The problem posed by this site was one of mixed chemistry. The target, a surface-adhesin protein E-like domain-containing protein from a Betaproteobacteria bacterium, offered a greasy patch (Phe31, Phe36, Leu56, Val122) beside a polar edge (Gln33, Asn64, Ser65), a negative charge at Asp32, and a stretch containing Gln114, Pro115 and Pro117. A binder had to bury oily side chains in the first while satisfying the polar and charged groups around it.

Target sequence: MRLTALGLTWVLLAGASPLTWAADWAAVGLFDQGTFYIDRDSIAREGEARKVWTMLDYRQPQHNSHGKTYRSTRSLQHIQCKTQQVKTLSLSFYSGARGSGDVLSSEGVIQDWQPIPPDSVVAKMARTVCGA

The binder was a nanobody, a single antibody domain that reaches its target mainly through three loops, CDR1 to CDR3. Residues are numbered sequentially along each chain shown.

Starting binder sequence: QVQLQESGGGLVQAGGSLRLSCAASGRTFGIFTMAWFRQTPGKEREFVAAINWLFDMELYADSVKGRLTISRGNAKNTVSLQMNVLKPDDTAVYYCAASTSLSSRGDYYWGQGTQVTVSS

Computed backbone of the complex, before any changes:
């Protein structure tokens, strides 16, 4: 009987690497209250569409109608590249800047497709994401 | 050709509450932002609050933080303004507004307004 003991050692070494590359948050531009980022490492192709994680990083603490005080949000954006439409699939609110601190809430979102506003940070995001 | 219909205005005593609603109809495709403004006689329209559909981003004027709350309505393309601990200074015509811009400083379509009167 031939033993394949070498495969076990490889499995342990492969499984011991929980540290992947940190997200590649690239600033896309300013919005009224802060800076809009995309995670370039999160861009996923789904046929003609794309998904990408985005982040709003606020200059000042924000307060929402649910009683949370937050400094940043992350959202999963769905982009239909041919029709140039966008919607949000998920939103997460963070107590710290740049997606740091506690996750105050994280929920899936149901939205209709909307056209990408021209000359916006979302339009800049779409050019980057649809080119990938 | 976006039409905005406000409702819920009226007379209320100081310290009381009121809930305004607004529904957008017509060509609503591409509307990202809905907002409330208010105007007292002899003054310019004043920003109150805005909400962005894409990011669920809420923005408030400093004068209303903690008392007035904007939220999505139950139906598509609707927004509400919950008004608590009302003061006589909150007396104004409240206008619903909608925009295709992600910015609260974009061009707006305007409703006809609803009167809110806060008596002492």
């Amino acid at each position: 009987m031939r033993l394949t003991a070498l495969g076990l050692t490889w499995v342990l070494l492969a499984g011991a690497s929980p540290l992947t590359w940190a997200a590649d948050w690239a600033a896309v531009g300013l919005f009224d209250q802060g800076t809009f980022y995309i995670d370039r490492d999160s861009i996923a192709r789904e046929g003609e569409a794309r998904k990408v994680w985005t982040m709003l990083d606020y200059r000042q603490p924000q307060h929402n109608s649910h009683g949370k005080t937050y400094r940043s949000t992350r959202s999963l954006q769905h982009i239909q590249c041919k029709t140039q439409q966008v919607k949000t699939l998920s939103l997460s609110f963070y107590s710290g800047a740049r997606g740091s601190g506690d996750v105050l809430s994280s929920e899936g979102v149901i939205q209709d497709w909307q056209p990408i506003p021209p000359d916006s940070v979302v339009a800049k995001m779409a050019r980057t994401v649809c080119g990938a | 050709q976006v039409q905005l219909q406000e409702s819920g205005g009226g007379l209320v005593q100081a310290g009381g509450s009121l809930r305004l609603s607004c529904a957008a109809s017509g060509r609503t495709f591409g509307i990202f932002t809905m907002a409330w403004f208010r105007q007292t006689p002899g003054k310019e329209r004043e920003f109150v609050a805005a909400i962005n559909w894409l990011f669920d981003m809420e923005l408030y004027a400093d004068s209303v933080k903690g008392r007035l709350t904007i939220s999505r309505g139950n139906a598509k393309n609707t927004v509400s303004l919950q008004m608590n601990v009302l003061k006589p200074d909150d007396t104004a015509v409240y206008y619903c507004a909608a925009s295709t811009s992600l910015s609260s400083r974009g061009d707006y379509y305007w409703g006809q307004g609803t009167q809110v009167t806060v008596s002492s």

In the starting design, CDR1 lay against Gln114 and the prolines, CDR2 covered the greasy patch and reached Ser65, and CDR3 sat near Asp32 and Val122. Structures and binding effects alike were computed, not measured, so every effect described here is a prediction.

Variant 1: Leu102 and Ser103

The first variant placed phenylalanine in place of Leu102 and glutamate in place of Ser103, both in CDR3. Leu102 had touched the target's Pro117 and Val122, and Ser103 had hydrogen-bonded to its Asp32.

The pair was predicted to bind more tightly, and both mutations entered the working design. Phe102 now also reached Ser120 and Val121. Glu103 touched Phe31 and hydrogen-bonded to the backbone of Asp32, despite the like charge nearby. The larger aromatic ring probably covered more of the greasy surface, though the two effects were not separated.

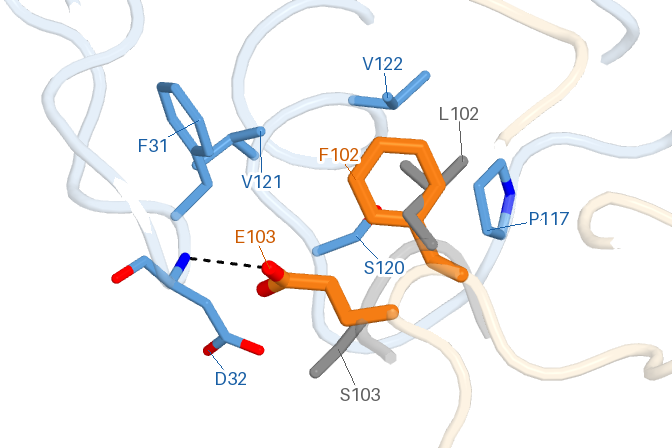
Phenylalanine in place of Leu102 and glutamate in place of Ser103, near target residues Phe31, Asp32, Pro117 and Val122, with the old side chains gray, the new ones orange and the target's residues blue. These views use one predicted model apiece and draw its polar contacts as dashes; the discussion ignores those that don't recur across predictions.

Variant 2: Gly30

Here alanine stood in place of Gly30 in CDR1. The glycine, which has no side chain, had made a backbone hydrogen bond to the target's Gln114.

Predicted affinity decreased, and glycine was kept. The hydrogen bond disappeared, Ala30 only grazed Pro115, and the neighboring Phe29 and Phe32 lost some of their contacts. Even one methyl group may have been too much bulk here.

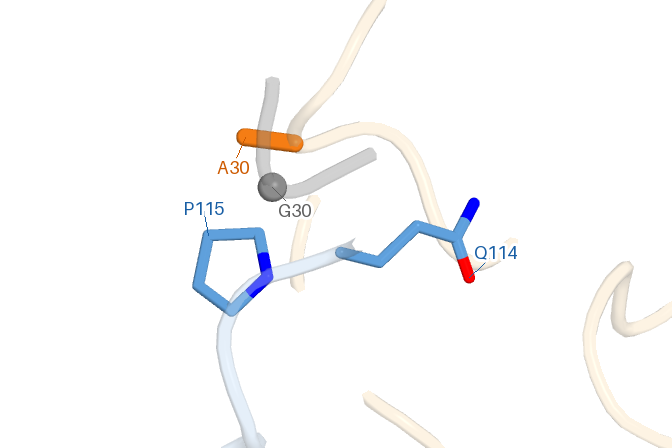
Alanine in place of Gly30, beside target residues Gln114 and Pro115.

Variant 3: Phe55, Asp56 and Glu103

Three mutations came together: methionine in place of Phe55, isoleucine in place of Asp56, and glycine in place of Glu103. In CDR2, Phe55 had filled the space among the target's Phe36, Leu56, Gln77 and Val122, while Asp56 touched Leu91 close to the like-charged Glu107. Glu103 held its place at Asp32.

The variant was predicted to bind far more weakly, and the working design stood. The model found no reliable placement, so there were no new contacts to read. Losing an aromatic ring and a polar contact together could plausibly be costly, but the blame cannot be divided.

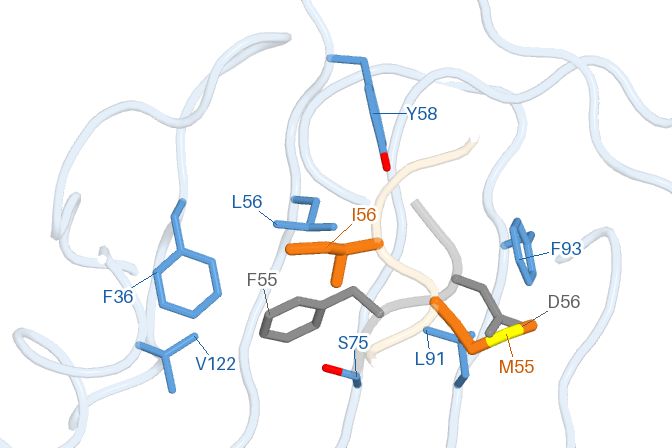
Methionine in place of Phe55 and isoleucine in place of Asp56, laid onto the earlier design's pose near target residues Phe36, Leu56, Leu91 and Val122.

Variant 4: Gly30, Phe32 and Leu59

This variant carried serine in place of Gly30, isoleucine in place of Phe32, and asparagine in place of Leu59. Gly30 supplied its backbone hydrogen bond to Gln114, Phe32 lay against Gln114, Pro115 and Pro117, and Leu59 in CDR2 only brushed Gln33.

Binding was predicted to weaken greatly, and none of the three was kept. No dependable pose emerged. Isoleucine lacks the flat ring that had faced the prolines, which may have contributed.

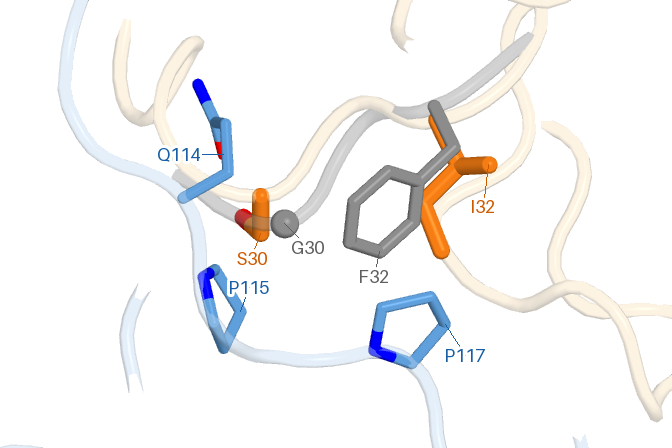
Isoleucine in place of Phe32 and serine in place of Gly30, laid onto the earlier design's pose beside target residues Gln114, Pro115 and Pro117.

Variant 5: Phe55, Glu58 and Glu103

Serine in place of Phe55 was combined with methionine in place of Glu58 and histidine in place of Glu103. Phe55 occupied the greasy patch, Glu58 in CDR2 touched the target's Asn64, and Glu103 engaged Asp32 and Phe31.

Predicted affinity decreased sharply, so the working design was unchanged. The model could not settle the variant on the target. Small, polar serine is a poor substitute for a buried aromatic ring, a likely but unisolated cause.

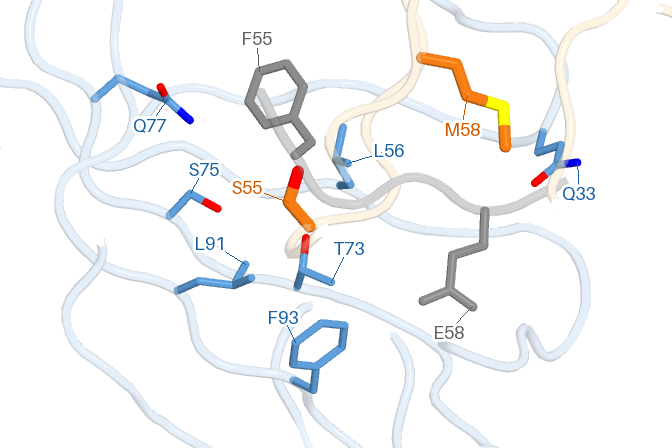
Serine in place of Phe55 and methionine in place of Glu58, near target residues Gln33, Leu56, Gln77 and Leu91.

Variant 6: Phe29 and Leu59

Tryptophan in place of Phe29 came with tyrosine in place of Leu59. Phe29, in CDR1, had touched the target's Gln85, Gln114 and Pro115; Leu59 still made only slight contact with Gln33.

Together they were predicted to strengthen binding, and both were carried forward. Trp29 added Trp113 to the old contacts, and Tyr59 lay against Asp32 and Gln33. A salt bridge from the binder's Arg105 to Asp32 was lost along the way. The likeliest reason for the gain is the extra surface covered by two larger aromatic side chains.

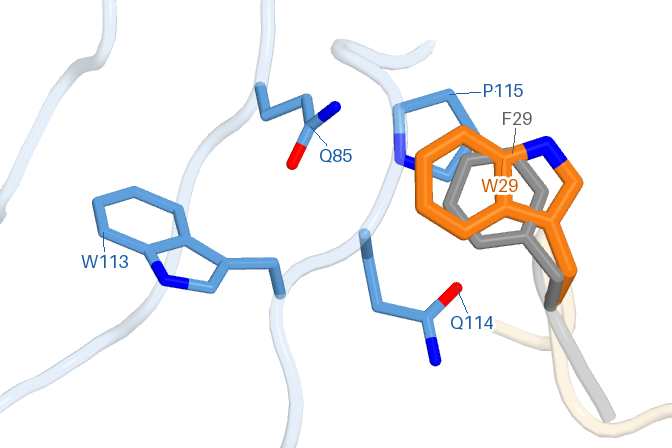
Tryptophan in place of Phe29, among target residues Gln85, Trp113, Gln114 and Pro115.

Variant 7: Gly30 and Tyr59

Tryptophan in place of Gly30 was paired with phenylalanine in place of Tyr59, a change that removes only a hydroxyl group. Gly30 still made its backbone hydrogen bond to Gln114, and Tyr59 touched Asp32 and Gln33.

The variant was predicted to bind much more weakly, and neither mutation was kept. Its placement was too uncertain to interpret. Tryptophan's bulk may simply not have fitted at position 30, although the pair leaves this unproven.

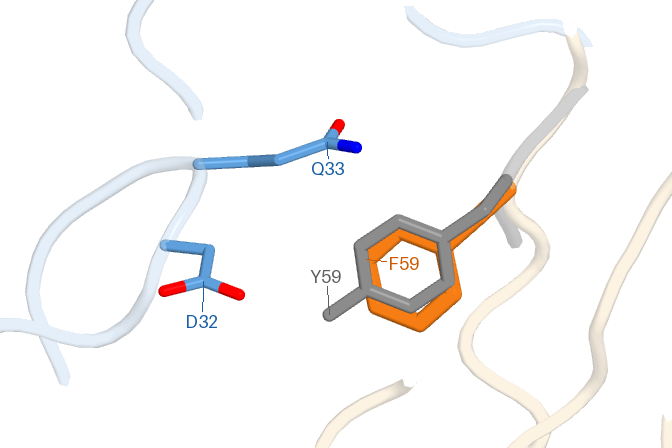
Phenylalanine in place of Tyr59, near target residues Asp32 and Gln33.

Variant 8: Trp53

A single mutation put leucine in place of Trp53 in CDR2. For all its size, the tryptophan made only marginal contact with the target's Gln111.

Predicted affinity increased, and Leu53 joined the working design. Its backbone now hydrogen-bonded to Gln111, Phe102 regained Val121, and the salt bridge between Arg105 and Asp32 returned. A large aromatic side chain with so little to touch was probably of small value here.

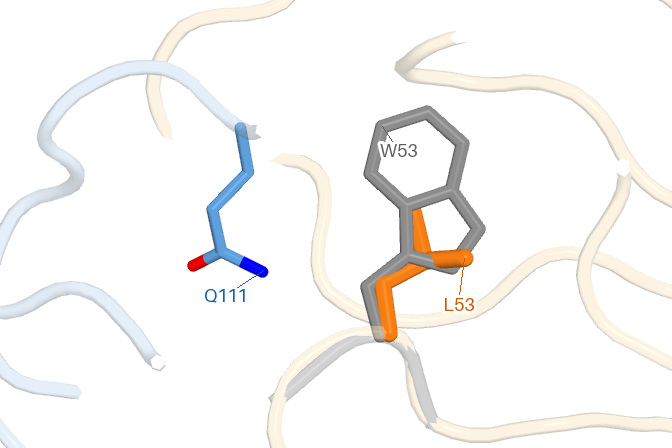
Leucine in place of Trp53, beside target residue Gln111.

Variant 9: Leu53, Leu54 and Phe55

Three neighbors in CDR2 changed at once: phenylalanine in place of Leu53, tryptophan in place of Leu54, and tyrosine in place of Phe55. Leu53 offered its backbone hydrogen bond to Gln111. Leu54 touched the target's Val86 and Pro117 and made a backbone hydrogen bond to Thr88, while Phe55 filled the greasy patch.

A large loss of binding was predicted, and the working design stayed put. No trustworthy contacts resulted. So much added bulk may have been hard to accommodate, but which residue mattered most is unknown.

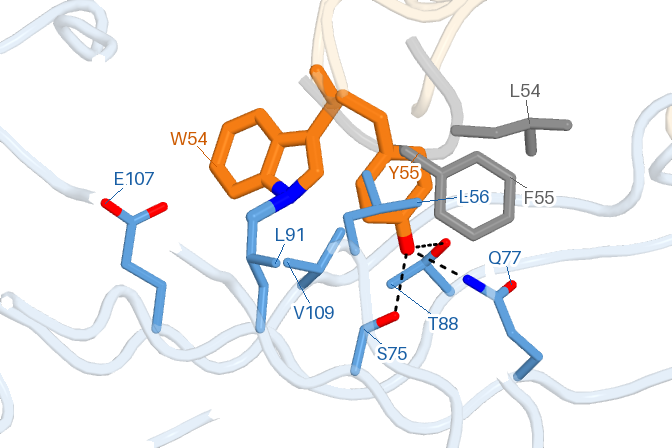
Tyrosine in place of Phe55 and tryptophan in place of Leu54, near target residues Leu56, Gln77, Thr88 and Leu91.

Variant 10: Gly30

Alanine in place of Gly30 was tried again, now alongside Trp29, Leu53 and Tyr59. The glycine's backbone hydrogen bond to Gln114 was still present.

This time the predicted loss of affinity was large, and Gly30 remained. The model gave no firm pose. Added bulk is again a plausible cause, but the contacts do not explain why the penalty grew.

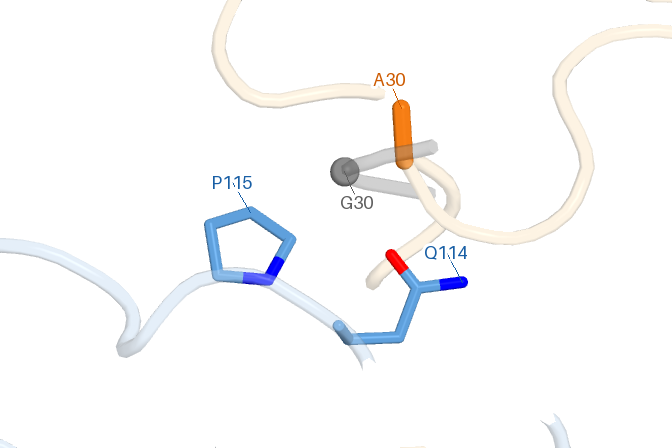
Alanine in place of Gly30, laid onto the earlier design's pose beside target residues Gln114 and Pro115.

Variant 11: Gly30 and Phe32

Alanine in place of Gly30 was joined by serine in place of Phe32. Gly30 had its backbone hydrogen bond to Gln114, and Phe32 rested on Gln114, Pro115 and Pro117.

The double variant was predicted to bind far more weakly and was set aside. Its pose was unresolved. Alanine alone had done similar damage in this same background, so the result said little about serine.

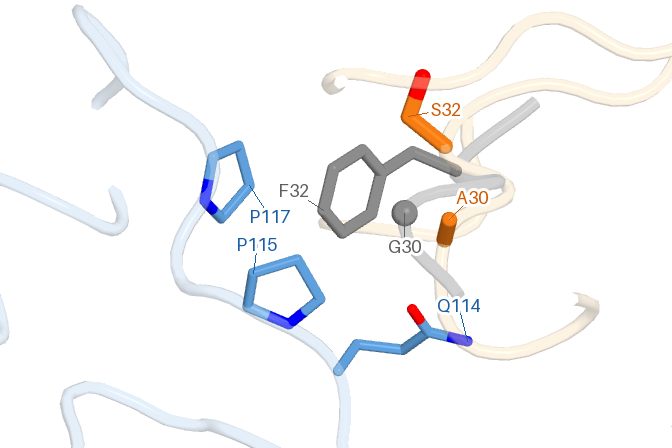
Serine in place of Phe32 and alanine in place of Gly30, laid onto the earlier design's pose near target residues Gln114, Pro115 and Pro117.

Variant 12: Phe32 and Leu53

Leucine in place of Phe32 accompanied phenylalanine in place of Leu53. The first residue covered Gln114 and the two prolines; the second contributed a backbone hydrogen bond to Gln111.

Predicted binding weakened severely, leaving the working design as it was. With no reliable placement, the contacts offer no explanation. An aromatic ring at position 53 may again have been poorly suited, but the change at 32 is an equal suspect.

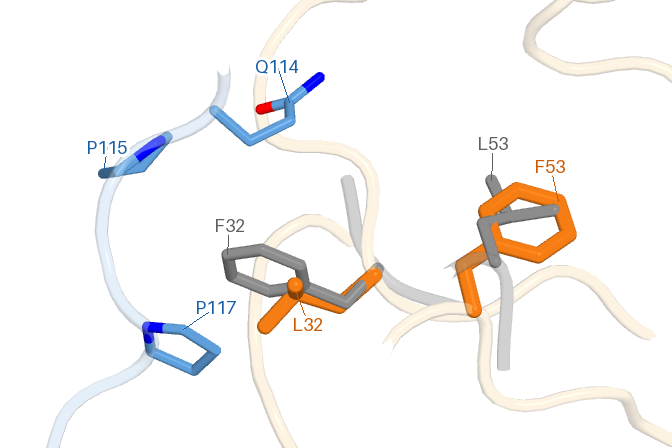
Leucine in place of Phe32 and phenylalanine in place of Leu53, laid onto the earlier design's pose near target residues Gln114, Pro115 and Pro117.

Variant 13: Phe32, Met57 and Ser104

Serine in place of Phe32 returned, now with alanine in place of Met57 and isoleucine in place of Ser104. Phe32 touched Gln114, Pro115 and Pro117. Met57, in CDR2, touched the target's Phe31 and Leu56, and Ser104, in CDR3, had no steady contact.

The trio was predicted to bind more tightly, and all three mutations were adopted. Ser32 hydrogen-bonded to Gln114, while Ala57 and Ile104 made only faint contacts. Leu54 gained Lys87, Gln114 and Val122 but lost Pro117, and backbone hydrogen bonds from Gly30 and Glu58 vanished. A small polar residue can suit a glutamine, but the gain cannot be assigned to any one change.

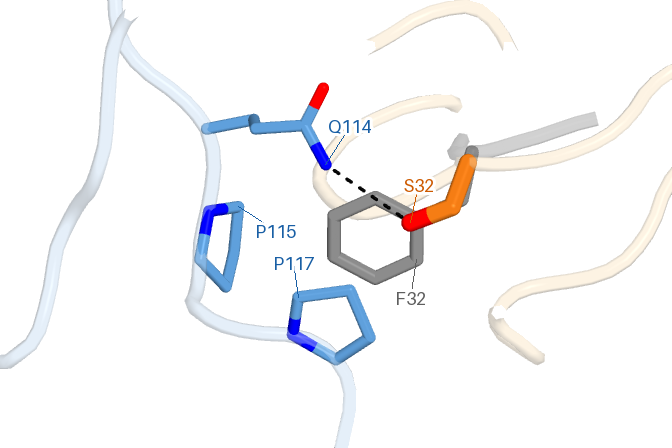
Serine in place of Phe32, beside target residues Gln114, Pro115 and Pro117.

Variant 14: Glu103

Glycine in place of Glu103 was now tested alone. The glutamate touched the target's Phe31 and Asp32 and hydrogen-bonded to the backbone of Asp32, with the like charge still close.

Predicted affinity decreased, so Glu103 stayed. Gly103 kept only a trace of contact with Asp32, although Ile104 gained a backbone hydrogen bond there. The glutamate's side-chain contacts were probably worth more than its like charge cost.

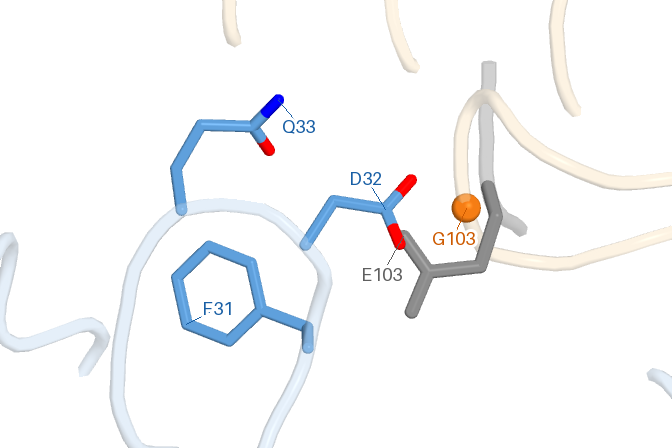
Glycine in place of Glu103, near target residues Phe31, Asp32 and Gln33.

Variant 15: Phe55

Methionine in place of Phe55 was likewise tested by itself. The ring touched Phe36, Leu56, Ser75, Gln77 and Val122 of the target.

The variant was predicted to bind more weakly, and phenylalanine was retained. The whole pose shifted: Met55 touched Phe31, Phe36 and Val121, and Leu54 lost its backbone hydrogen bond to Thr88, even as Thr28 and Gly30 gained backbone bonds to Gln114. Methionine is greasy but not aromatic, and it probably filled this patch less well.

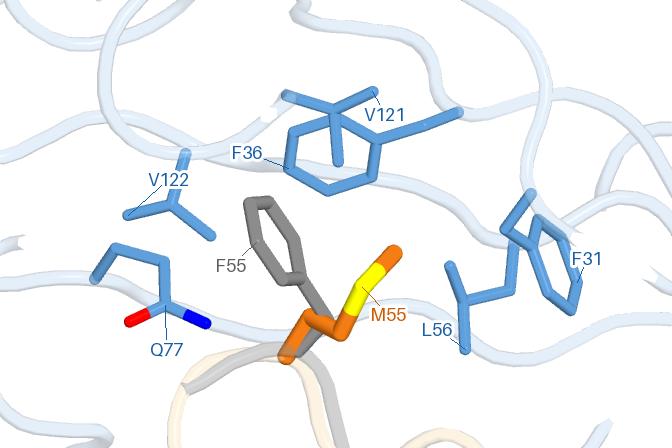
Methionine in place of Phe55, with the old binder laid onto the new pose, near target residues Phe31, Phe36, Leu56 and Val122.

Variant 16: Ser32, Leu53 and Arg105

Aspartate in place of Ser32 was combined with isoleucine in place of Leu53 and asparagine in place of Arg105. Ser32 hydrogen-bonded to Gln114, Leu53 lightly touched Ile110 and Gln111, and Arg105, in CDR3, formed a salt bridge with the target's Asp32.

Binding was predicted to weaken greatly, and all three were dropped. The binder's new Asp32 just reached Pro117, Ile53 made a backbone hydrogen bond to Gln111, and Asn105 kept a hydrogen bond to the target's Asp32. Asparagine carries no positive charge, so losing the salt bridge may be part of the cause.

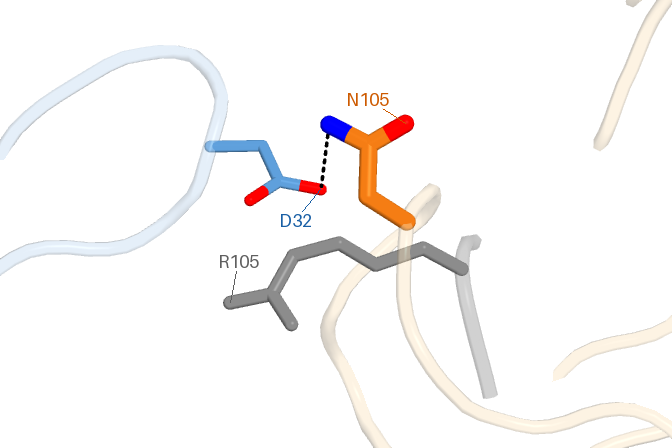
Asparagine in place of Arg105, beside target residue Asp32.

Variant 17: Gly30 and Leu54

Lysine in place of Gly30 came with isoleucine in place of Leu54. Gly30 now merely skimmed Pro115, whereas Leu54 touched Val86, Lys87, Gln114 and Val122 and made a backbone hydrogen bond to Thr88.

Predicted affinity fell steeply, and the working design was left unchanged. No credible pose was found. A long side chain at position 30 may have been hard to place, though the change at Leu54 could equally be responsible.

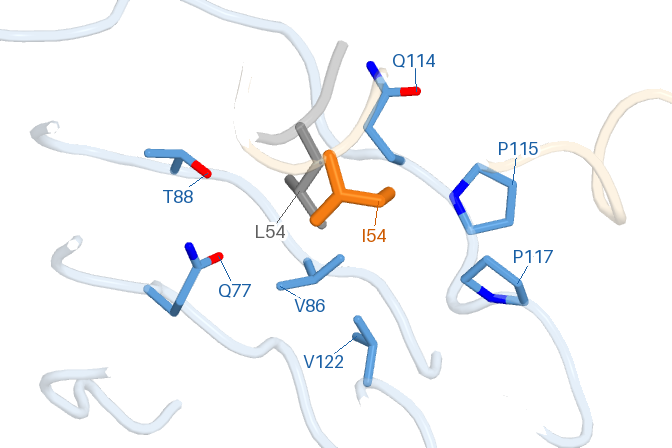
Isoleucine in place of Leu54, near target residues Val86, Thr88, Gln114 and Val122.

The final design

The overall best was therefore the design from variant 13, predicted to bind far more tightly than the starting one.

Final binder sequence: QVQLQESGGGLVQAGGSLRLSCAASGRTWGISTMAWFRQTPGKEREFVAAINLLFDAEYYADSVKGRLTISRGNAKNTVSLQMNVLKPDDTAVYYCAASTSFEIRGDYYWGQGTQVTVSS

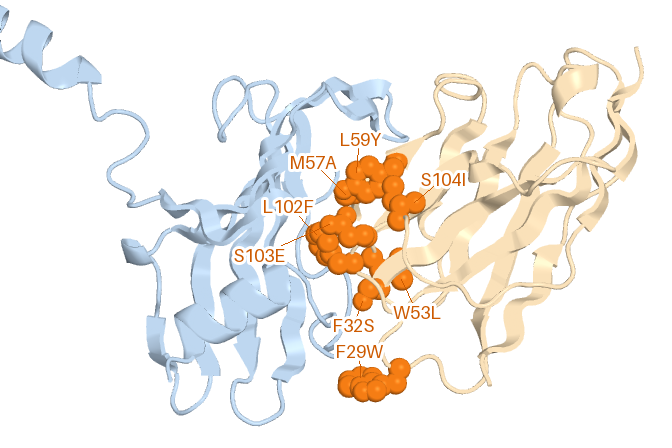
The whole final complex, with the target pale blue, the binder pale orange, and the side chains that differ from the start shown as orange spheres.

What this target wants from a binder

The predictions favor an aromatic core. Phe55 belongs in the greasy patch: methionine alone weakened predicted binding, and serine and tyrosine failed in combinations. Phe102 and Trp29 offer broad surfaces to Val121 and Val122 and to the Gln114 and Pro115 stretch, though each arrived with a partner mutation. Leu54 bridges Val86 and Val122, and both replacements tried there failed in company.

Around Asp32, they favor Glu103, whose hydrogen bond seems to outweigh its like charge, and probably Arg105 for its opposite charge. Glu58 hydrogen-bonds to Ser65 in the final model, and Tyr59 reaches Gln33 and Tyr58; both are sensible to keep, but neither was tested alone.

Gly30 is best left bare. Alanine alone weakened predicted binding twice, and every larger residue there appeared in a failed combination. At position 53, leucine was better than tryptophan, while phenylalanine and isoleucine appeared only in variants that lost. Serine at 32 is acceptable in the final setting, but its own contribution remains unknown. The broad counsel is to spend aromatic bulk where the target offers a greasy surface, and to avoid it where there is little to touch.